# Mutating a minibinder against a Thermotogae BFN domain-containing protein

The target is a BFN domain-containing protein from Thermotogae.

Target sequence: MRKAWVKTLALDRVSNTPVVILGIEGTNRVLPIWIGACEGHALALAMEKMEFPRPLTHDLLLSVLESLEARVDKVIIHSLKDNTFYATLVIRDLTYTDEEDEEAALIDIDSRPSDAIILAVKTGAPIFVSDNLVEKHSIELEVNETQDEEEEFKKFVENLNIDTFKQMIEKKREEDEEGES

Starting binder sequence: MPREEVRKAARLAFYGLMYFLARGGSGEEINEYVALVLRFADENAPDLVRLYRVRVDGHELLVLEDRQ

Here is the predicted structure of the unmutated complex.
């Protein structure tokens, strides 16, 4: 297994889907994982360490683990089947005291990669990726050629004006108000 | 405004795309918001962050990274 970390959260412009970019330690390679929009938002909040008066879903889950004297030990992204990544959330039972068999305290829970990664980010637990996924599905994010696309984006922005921007924002606000009330 | 606060503001503006996605925003609305995020980054954090596009296996990814 290779240790990984959340390098960034990207947006797939073809599908308009959040993409977790996992950096692979010891390499210049990344593993892109497409996740749901709600999970992308939750991950973004976790990455910025946003705090709220009420616990969000992942905060509540961690509180349950703490109440049961357990913690997130690690996360493993281990397989891809039918375009779906599979993860294991490894929980450590802190009430288990057999020092000669520390693995007996570990509990493997099937998880979506998005939930497992959010929990890892919130707790500091390590993220691992199987060697098979690194070999078959990791990519290099090369910075060459991004300069040409950056220039295209800059030209697009330069053609916007403040009045067009204000109109787009006002239209979005009106649609939200109609949809809610 | 301190440099770290500018960097955080640019990141939060980019993460606003995830908010639009979570609310079921249309593809047109996403494109318009991407343009606004690019303008914000260019005007307020041109030396701190980079917002760029890469193509990978038929997927076009929009990525925000520290410039340095």
């Amino acid at each position: 297994m290779r240790k990984a970390w959340v390098k960034t959260l990207a947006l797939d412009r073809v599908s308009n889907t959040p993409v977790v970019i996992l950096g692979i330690e010891g390499t210049n390679r990344v593993l892109p994982i497409w996740i749901g929009a709600c999970e992308g938002h939750a991950l973004a909040l976790a990455m910025e360490k946003m705090e709220f008066p009420r616990p969000l879903t992942h905060d509540l889950l961690l509180s349950v683990l703490e109440s049961l004297e357990a913690r997130v030990d690690k996360v493993i992204i281990h397989s891809l089947k039918d375009n779906t990544f599979y993860a294991t959330l490894v929980i450590r039972d802190l009430t288990y005291t057999d020092e000669e068999d520390e693995e007996a305290a570990l509990i493997d829970i099937d998880s979506r990669p998005s939930d497992a990664i959010i929990l890892a980010v919130k707790t500091g637990a390590p993220i691992f990726v199987s060697d098979n996924l690194v070999e078959k599905h990791s990519i290099e994010l090369e910075v060459n050629e991004t300069q040409d696309e950056e220039e295209e984006f800059k030209k697009f922005v330069e053609n916007l004006n403040i009045d067009t921007f204000k109109q787009m924002i006002e239209k979005k606000r009106e649609e939200d108000e109609e949809g809610e009330s | 405004m301190p440099r770290e606060e500018v960097r955080k503001a640019a990141r939060l503006a980019f993460y606003g795309l995830m908010y639009f996605l979570a609310r079921g925003g249309s593809g047109e609305e996403i494109n318009e918001y991407v343009a606004l995020v690019l303008r914000f980054a260019d005007e307020n954090a041109p030396d701190l962050v980079r917002l760029y596009r890469v193509r990978v296996d038929g997927h076009e990814l929009l990525v925000l990274e520290d410039r340095q």

All structures and binding effects described here are computed, not measured.

## 1. V34I + R50E + Y52R + V63K

V34I + R50E + Y52R + V63K is likely to be very detrimental to binding relative to the template, the best design so far (here, the starting binder). The variant has no reliable modelled pose. In the template, V34 grazes target F153, R50 grazes target V143, and Y52 has no lasting contact. V63 lies lightly against target T8 and A10, where a charged lysine may fit poorly.

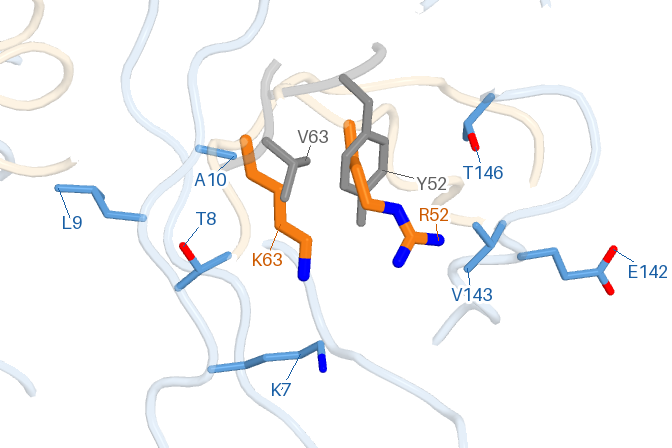
Y52R and V63K overlaid on the template's pose near target T8, A10 and V143, with old side chains gray, new ones orange and target residues blue. In every panel, a dashed line is a polar contact in that particular model; a bond that most other predictions lack is treated as absent in the text.

## 2. F14L + L36F + V54E

It would seem that F14L + L36F + V54E leaves predicted affinity far lower, with no dependable pose. All three original residues meet hydrophobic target side chains: F14 brushes L9 and L11, L36 rests on F165, and V54 on L141. Putting glutamate against leucine is a plausible cost, though the mutations cannot be separated.

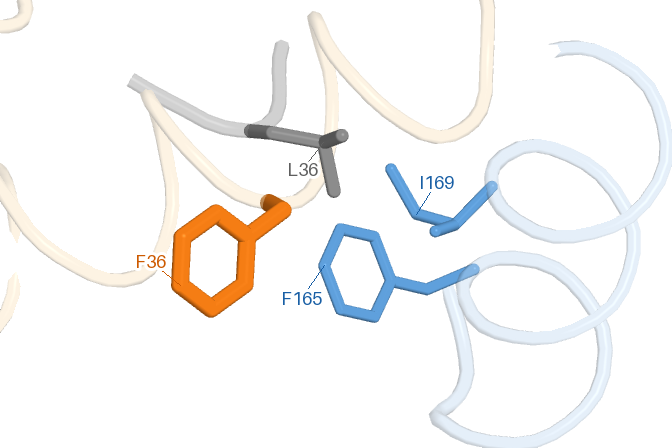
L36F overlaid on the template's pose, with target F165 and I169.

## 3. F20I + I30M

F20I + I30M is predicted to be binding-neutral. The longer M30 keeps its predecessor's contact with target N16 and also reaches target L11, while I20 gives up a faint contact with target K172. These small changes may offset each other or simply matter little.

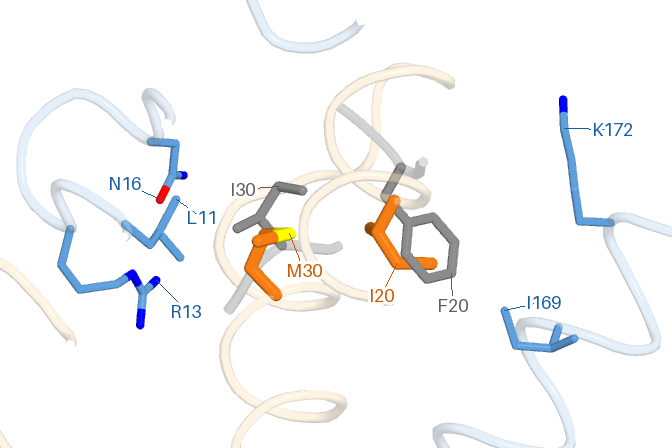
I30M and F20I, with target L11, N16 and K172.

## 4. M18V + R23H + N31E

Bearing M18V + R23H + N31E, the binder is expected to bind with about unchanged strength. M18 touches target L9, P18, G40 and H41, but the shorter valine keeps only P18. Position 31 trades a hydrogen bond to target R13 for contact with target L160, and position 23 stays unengaged. The pose shifts and other contacts disappear, so the contacts do not explain the tie.

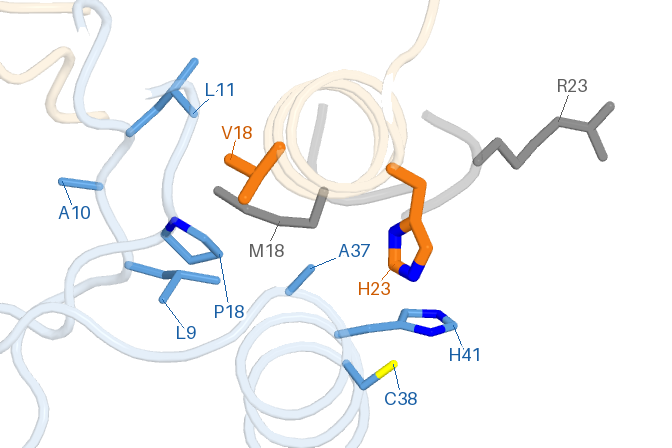
M18V and R23H, with target L9, P18 and H41.

## 5. N31D + R53P

Versus the template, the N31D + R53P variant is probably about as good a binder. D31 loses the hydrogen bond to target R13 and only skims target F156. Proline gives up the contact of R53 with target F153 and merely brushes target E149. Neither original interaction looks essential in this pose.

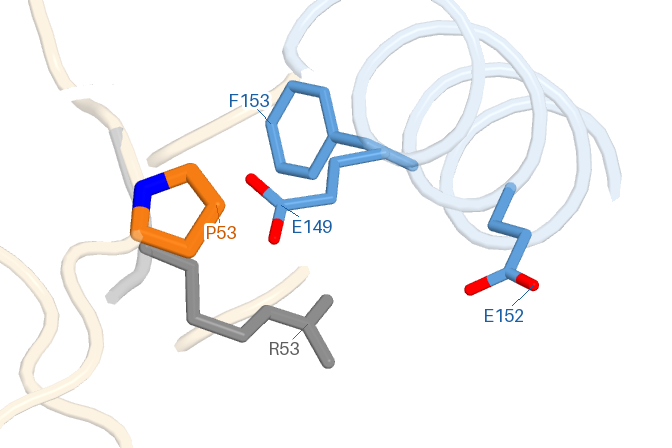
R53P, with target E149, E152 and F153.

## 6. F14A + L61D

With F14A + L61D in place, the binder is predicted to underperform the template badly, and no credible pose emerges. L61, on the binder's second strand, lies against target D12 and V19, so aspartate would replace hydrophobic contact with a charge beside a like charge. Alanine also removes the ring that grazes target L9 and L11.

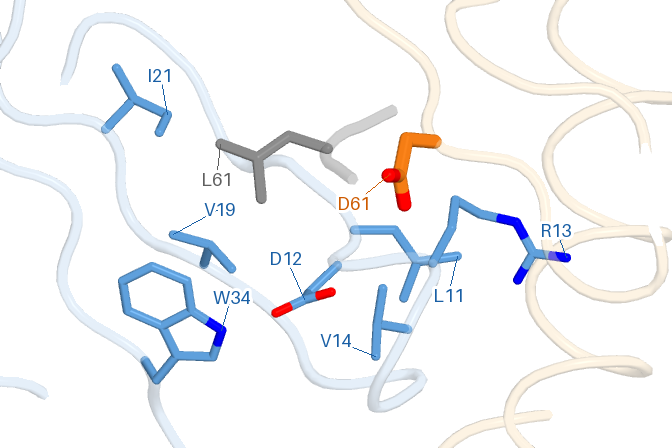
L61D overlaid on the template's pose, with target D12, V19 and W34.

## 7. L12R + N44L

L12R + N44L is likely to be beneficial for binding, and becomes the template. L12, on the first helix, rests against target E48. Arginine keeps that contact and adds a salt bridge, a better match for an acidic neighbor. Loop position 44 has no lasting contact either way, which makes L12R the likelier cause. The pose also shifts, bringing binder M18 against target A44 and binder A22 against target H41.

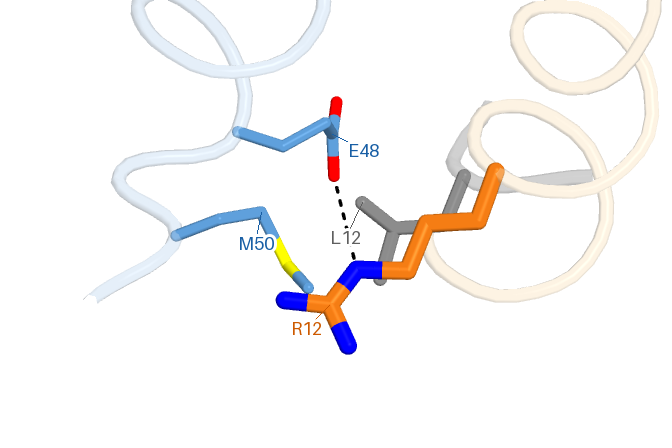
L12R, with target E48 and M50.

## 8. M18I + A45P

It would seem that M18I + A45P leaves computed affinity lower. Isoleucine keeps target L9 and P18 but loses methionine's reach to target G40, H41 and A44. Loop position 45 stays off the target. As the pose moves, binder F20 and L21 lose hydrophobic contacts, and new salt bridges from binder R50 and R53 apparently fail to compensate.

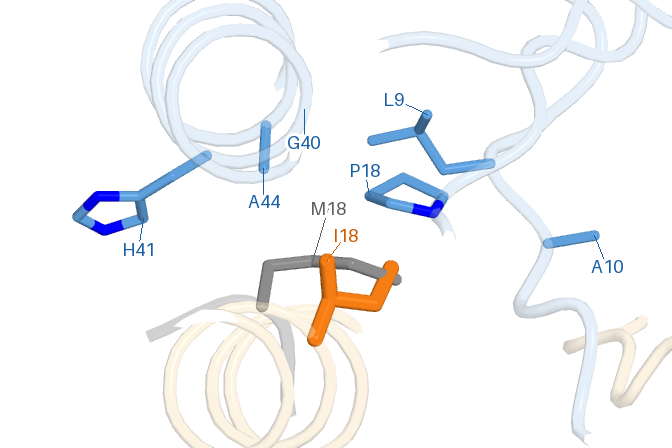
M18I, with target L9, P18, G40, H41 and A44.

## 9. M18I + R53Y + V63I

M18I + R53Y + V63I is a predicted gain for binding, and all three mutations are carried forward. In a shifted pose, I18 sits against target L9, A10, L11 and P18, a nonpolar patch suited to its branched side chain. Y53 exchanges arginine's salt bridge to target E145 for contact with target E152. I63 reaches target L141, whereas valine only grazed target T8 and A10. M18I also appears in variant 8, so its effect may depend on its companions.

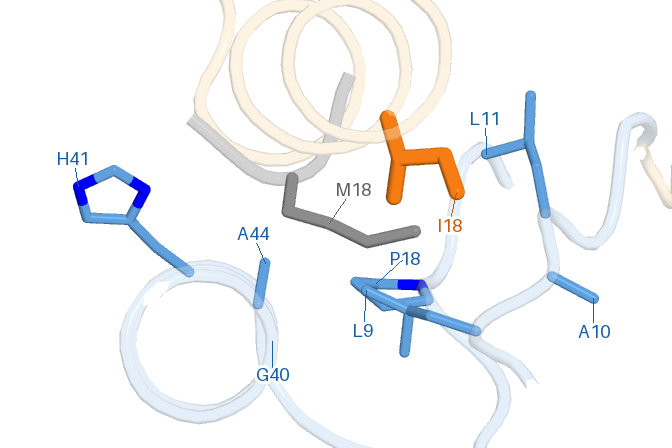
M18I, with target L9, A10, L11 and P18.

## 10. F14Y + Y15F + Y19H + E65L

Bearing F14Y + Y15F + Y19H + E65L, the binder is expected to bind much less strongly, and its pose is unresolved. F14Y adds a hydroxyl near hydrophobic target L9, A10 and L11. Y15F removes one from a ring lying against target L9, A44, M47 and E48. Y19 contacts target H41, and E65 is just within reach of target K7. No single cause can be identified.

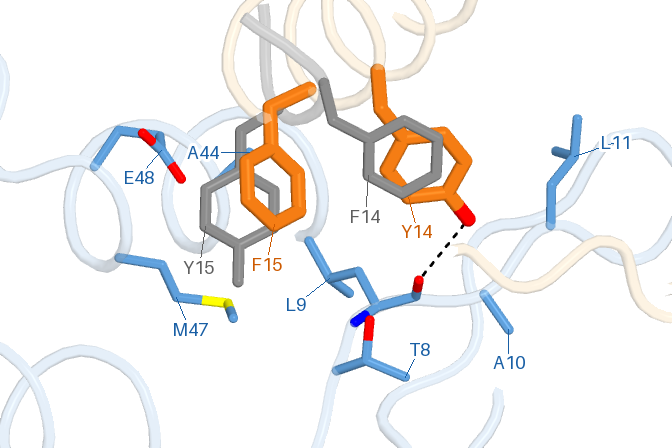
Y15F and F14Y, with target L9, L11, A44 and E48.

## 11. I18H + L21A + A22V + L61W

Versus the template, the I18H + L21A + A22V + L61W variant is probably a far weaker binder. Yet W61 extends leucine's contacts to target I21, P32, I139 and L141, and V22 meets target A37, C38 and H41. Meanwhile, the more polar H18 loses target A10 and L11, and A21 loses leucine's hold on target N16 and F156. The losses on the first helix, or displacement by the bulky tryptophan, may outweigh the added contact.

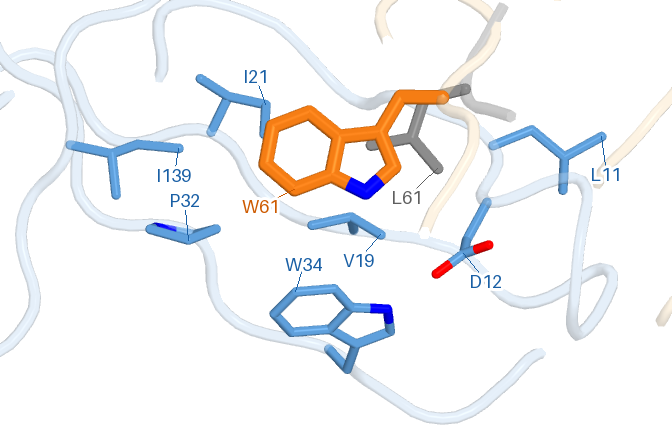
L61W, with target D12, V19, I21, W34 and I139.

## 12. V34M + V54S + H59L + L61I

With V34M + V54S + H59L + L61I in place, the binder is modelled to fall far short of the template, without a trustworthy pose. H59 lies against target W34 and hydrogen-bonds to target D12, a bond that leucine's side chain cannot make. Serine would weaken the hydrophobic contact of V54 with target L141. The other mutations reshape residues touching target V157 (binder V34) and target D12, V19 and W34 (binder L61).

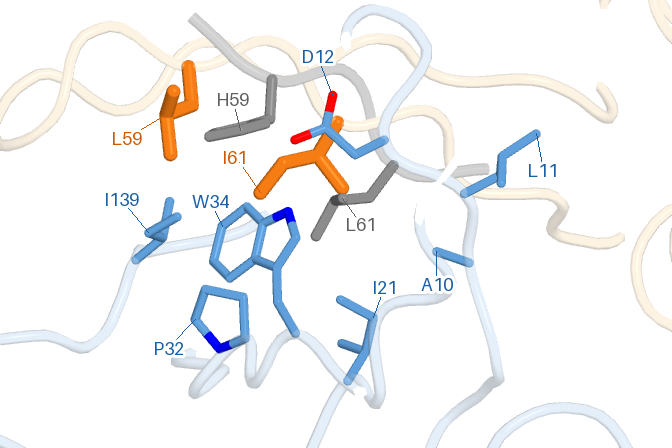
L61I and H59L, with target D12, I21 and W34.

## 13. R39G + L61I

R39G + L61I is likely to be roughly neutral for binding. R39 has no lasting target contact in this template, so glycine removes little from the interface. I61 keeps target W34 but loses target D12 and V19. This tolerance suggests that L61I alone does not account for variant 12.

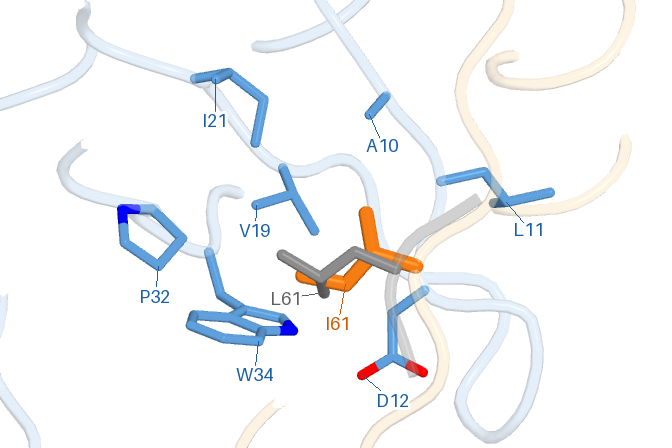
L61I, with target D12, V19 and W34.

## 14. R50K + L51Q + I63L

It would seem that R50K + L51Q + I63L leaves predicted affinity much lower, with no settled pose. R50 contacts target V143, L51 target F153, and I63 target L141. Two of the mutations are conservative, so polar glutamine against an aromatic ring is the natural suspect, though it is not tested alone.

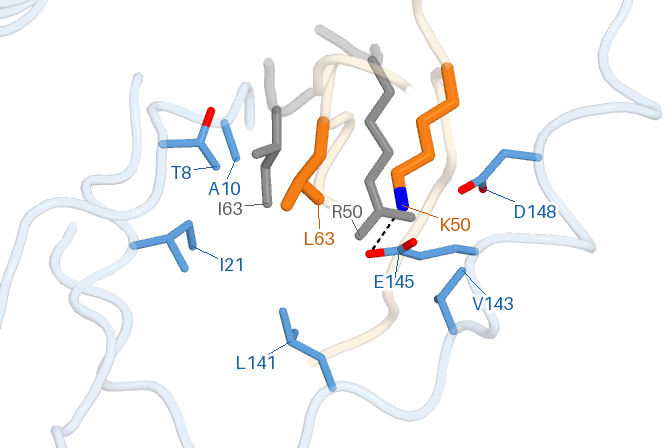
I63L and R50K, with target A10, L141 and V143.

## 15. A35S + E60L

A35S + E60L is computed to be binding-neutral. Serine loses only a faint contact with target M168. L60 gives up glutamate's salt bridge to target R13, but keeps the backbone hydrogen bond to that residue and adds one to target D12. The backbone appears to matter more than the side chain here.

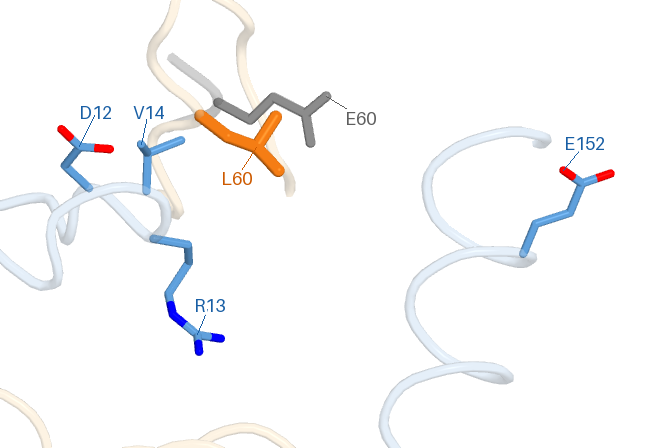
E60L, with target D12 and R13.

## 16. K8R + Y19E

Bearing K8R + Y19E, the binder is expected to bind more strongly, and this variant becomes the template. E19 retains tyrosine's contact with target H41 and adds a salt bridge to target R173. R8, like the lysine before it, only grazes target E48. The new charge pair is a plausible cause, although the pose also shifts and binder F14 and L17 settle against target A10 and L11, respectively.

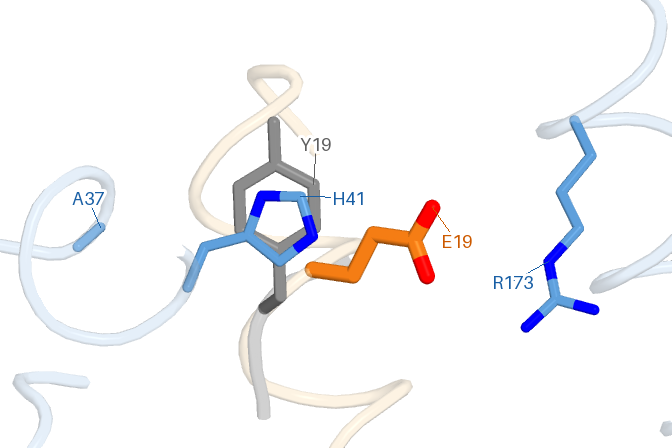
Y19E, with target H41 and R173.

## 17. R8E + E32A + R39A + F40L

Versus the template, the R8E + E32A + R39A + F40L variant is probably a much weaker binder. In this template, R39 contacts target V157 and F40 target I162. Their smaller replacements lose both contacts, while A32 settles against target M168. E8 no longer touches target E48, and binder R12 loses its salt bridge to that residue. Charge repulsion and reduced contact along the second helix could both contribute.

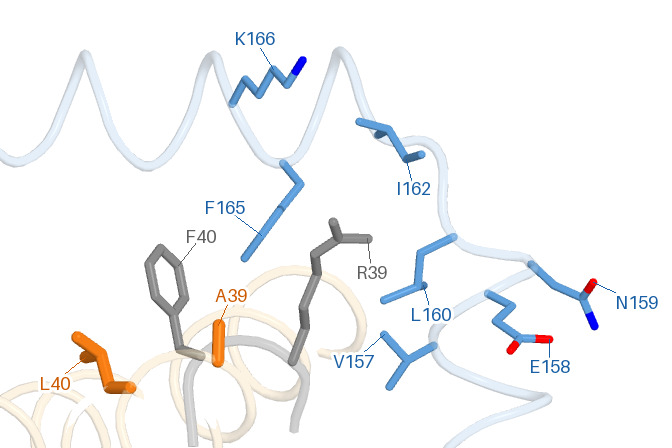
R39A and F40L, with target V157, I162 and F165.

## 18. N31D + D42E + A45P + D47E

With N31D + D42E + A45P + D47E in place, the binder is predicted to outbind the template, and these mutations are kept. D31 turns a hydrogen bond to target R13 into a salt bridge. E42 loosens contact with target K154, and loop positions 45 and 47 stay off the target. The pose shifts, and binder R50 pairs with target E150. N31D forms no bridge in neutral variant 5, so any benefit seems to depend on context. The presence of A45P here likewise suggests it is not harmful in every setting.

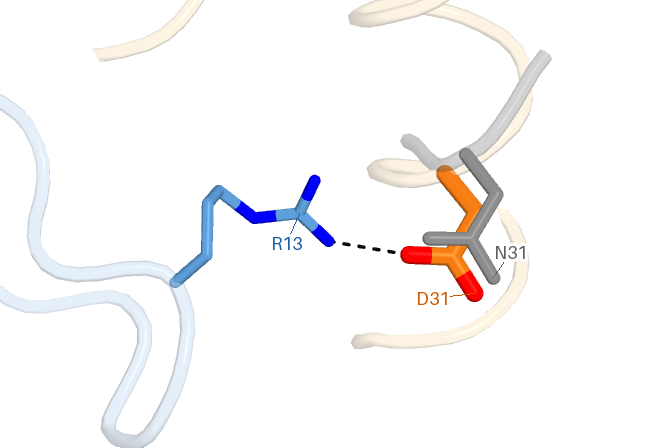
N31D, with target R13.

## The final design

Variant 18 is the best design overall. It is predicted to bind far better than the starting binder, with a confidently modelled interface.

Final binder sequence: MPREEVRRAARRAFYGLIEFLARGGSGEEIDEYVALVLRFAEELPPELVRLYYVRVDGHELLILEDRQ

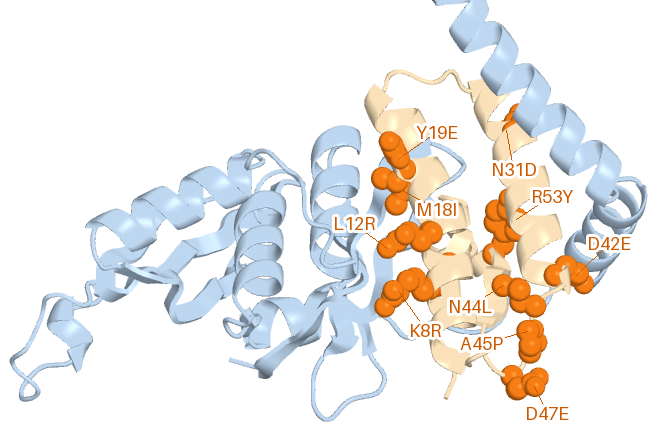
The final complex, with the target pale blue, the binder pale orange and side chains that differ from the start as orange spheres.

## What this target wants

The predictions favor a binder whose second strand pairs with the target's backbone, with binder positions 60, 62 and 64 hydrogen-bonding to target R13, L11 and T8, respectively. Alongside, binder H59 offers a polar ring to target D12 and W34, and leucine or isoleucine suits position 61. Hydrophobic binder I63 and V56 meet target L141 and I139.

On the first helix, the models favor nonpolar or aromatic side chains at binder positions 14, 15, 17, 18 and 21, covering the patch around target L9, L11 and P18. On the second, binder L36 and L38 meet target F165 and F153.

Around these contacts, the predictions favor complementary charges: arginines at binder positions 11 and 12 for target E48, aspartate at 31 for target R13, and arginine at 50 for target E150. Glutamate at 19 accompanies a predicted gain, though its bridge to target R173 is not among the final contacts.

The predictions disfavor variants that replace binder F14, put polar or charged side chains at 51, 54, 61 or 63, or place an acid near target E48. Each of these changes comes with other mutations, so they are warnings rather than isolated effects. Extra contact from a bulky side chain does not by itself ensure better predicted binding.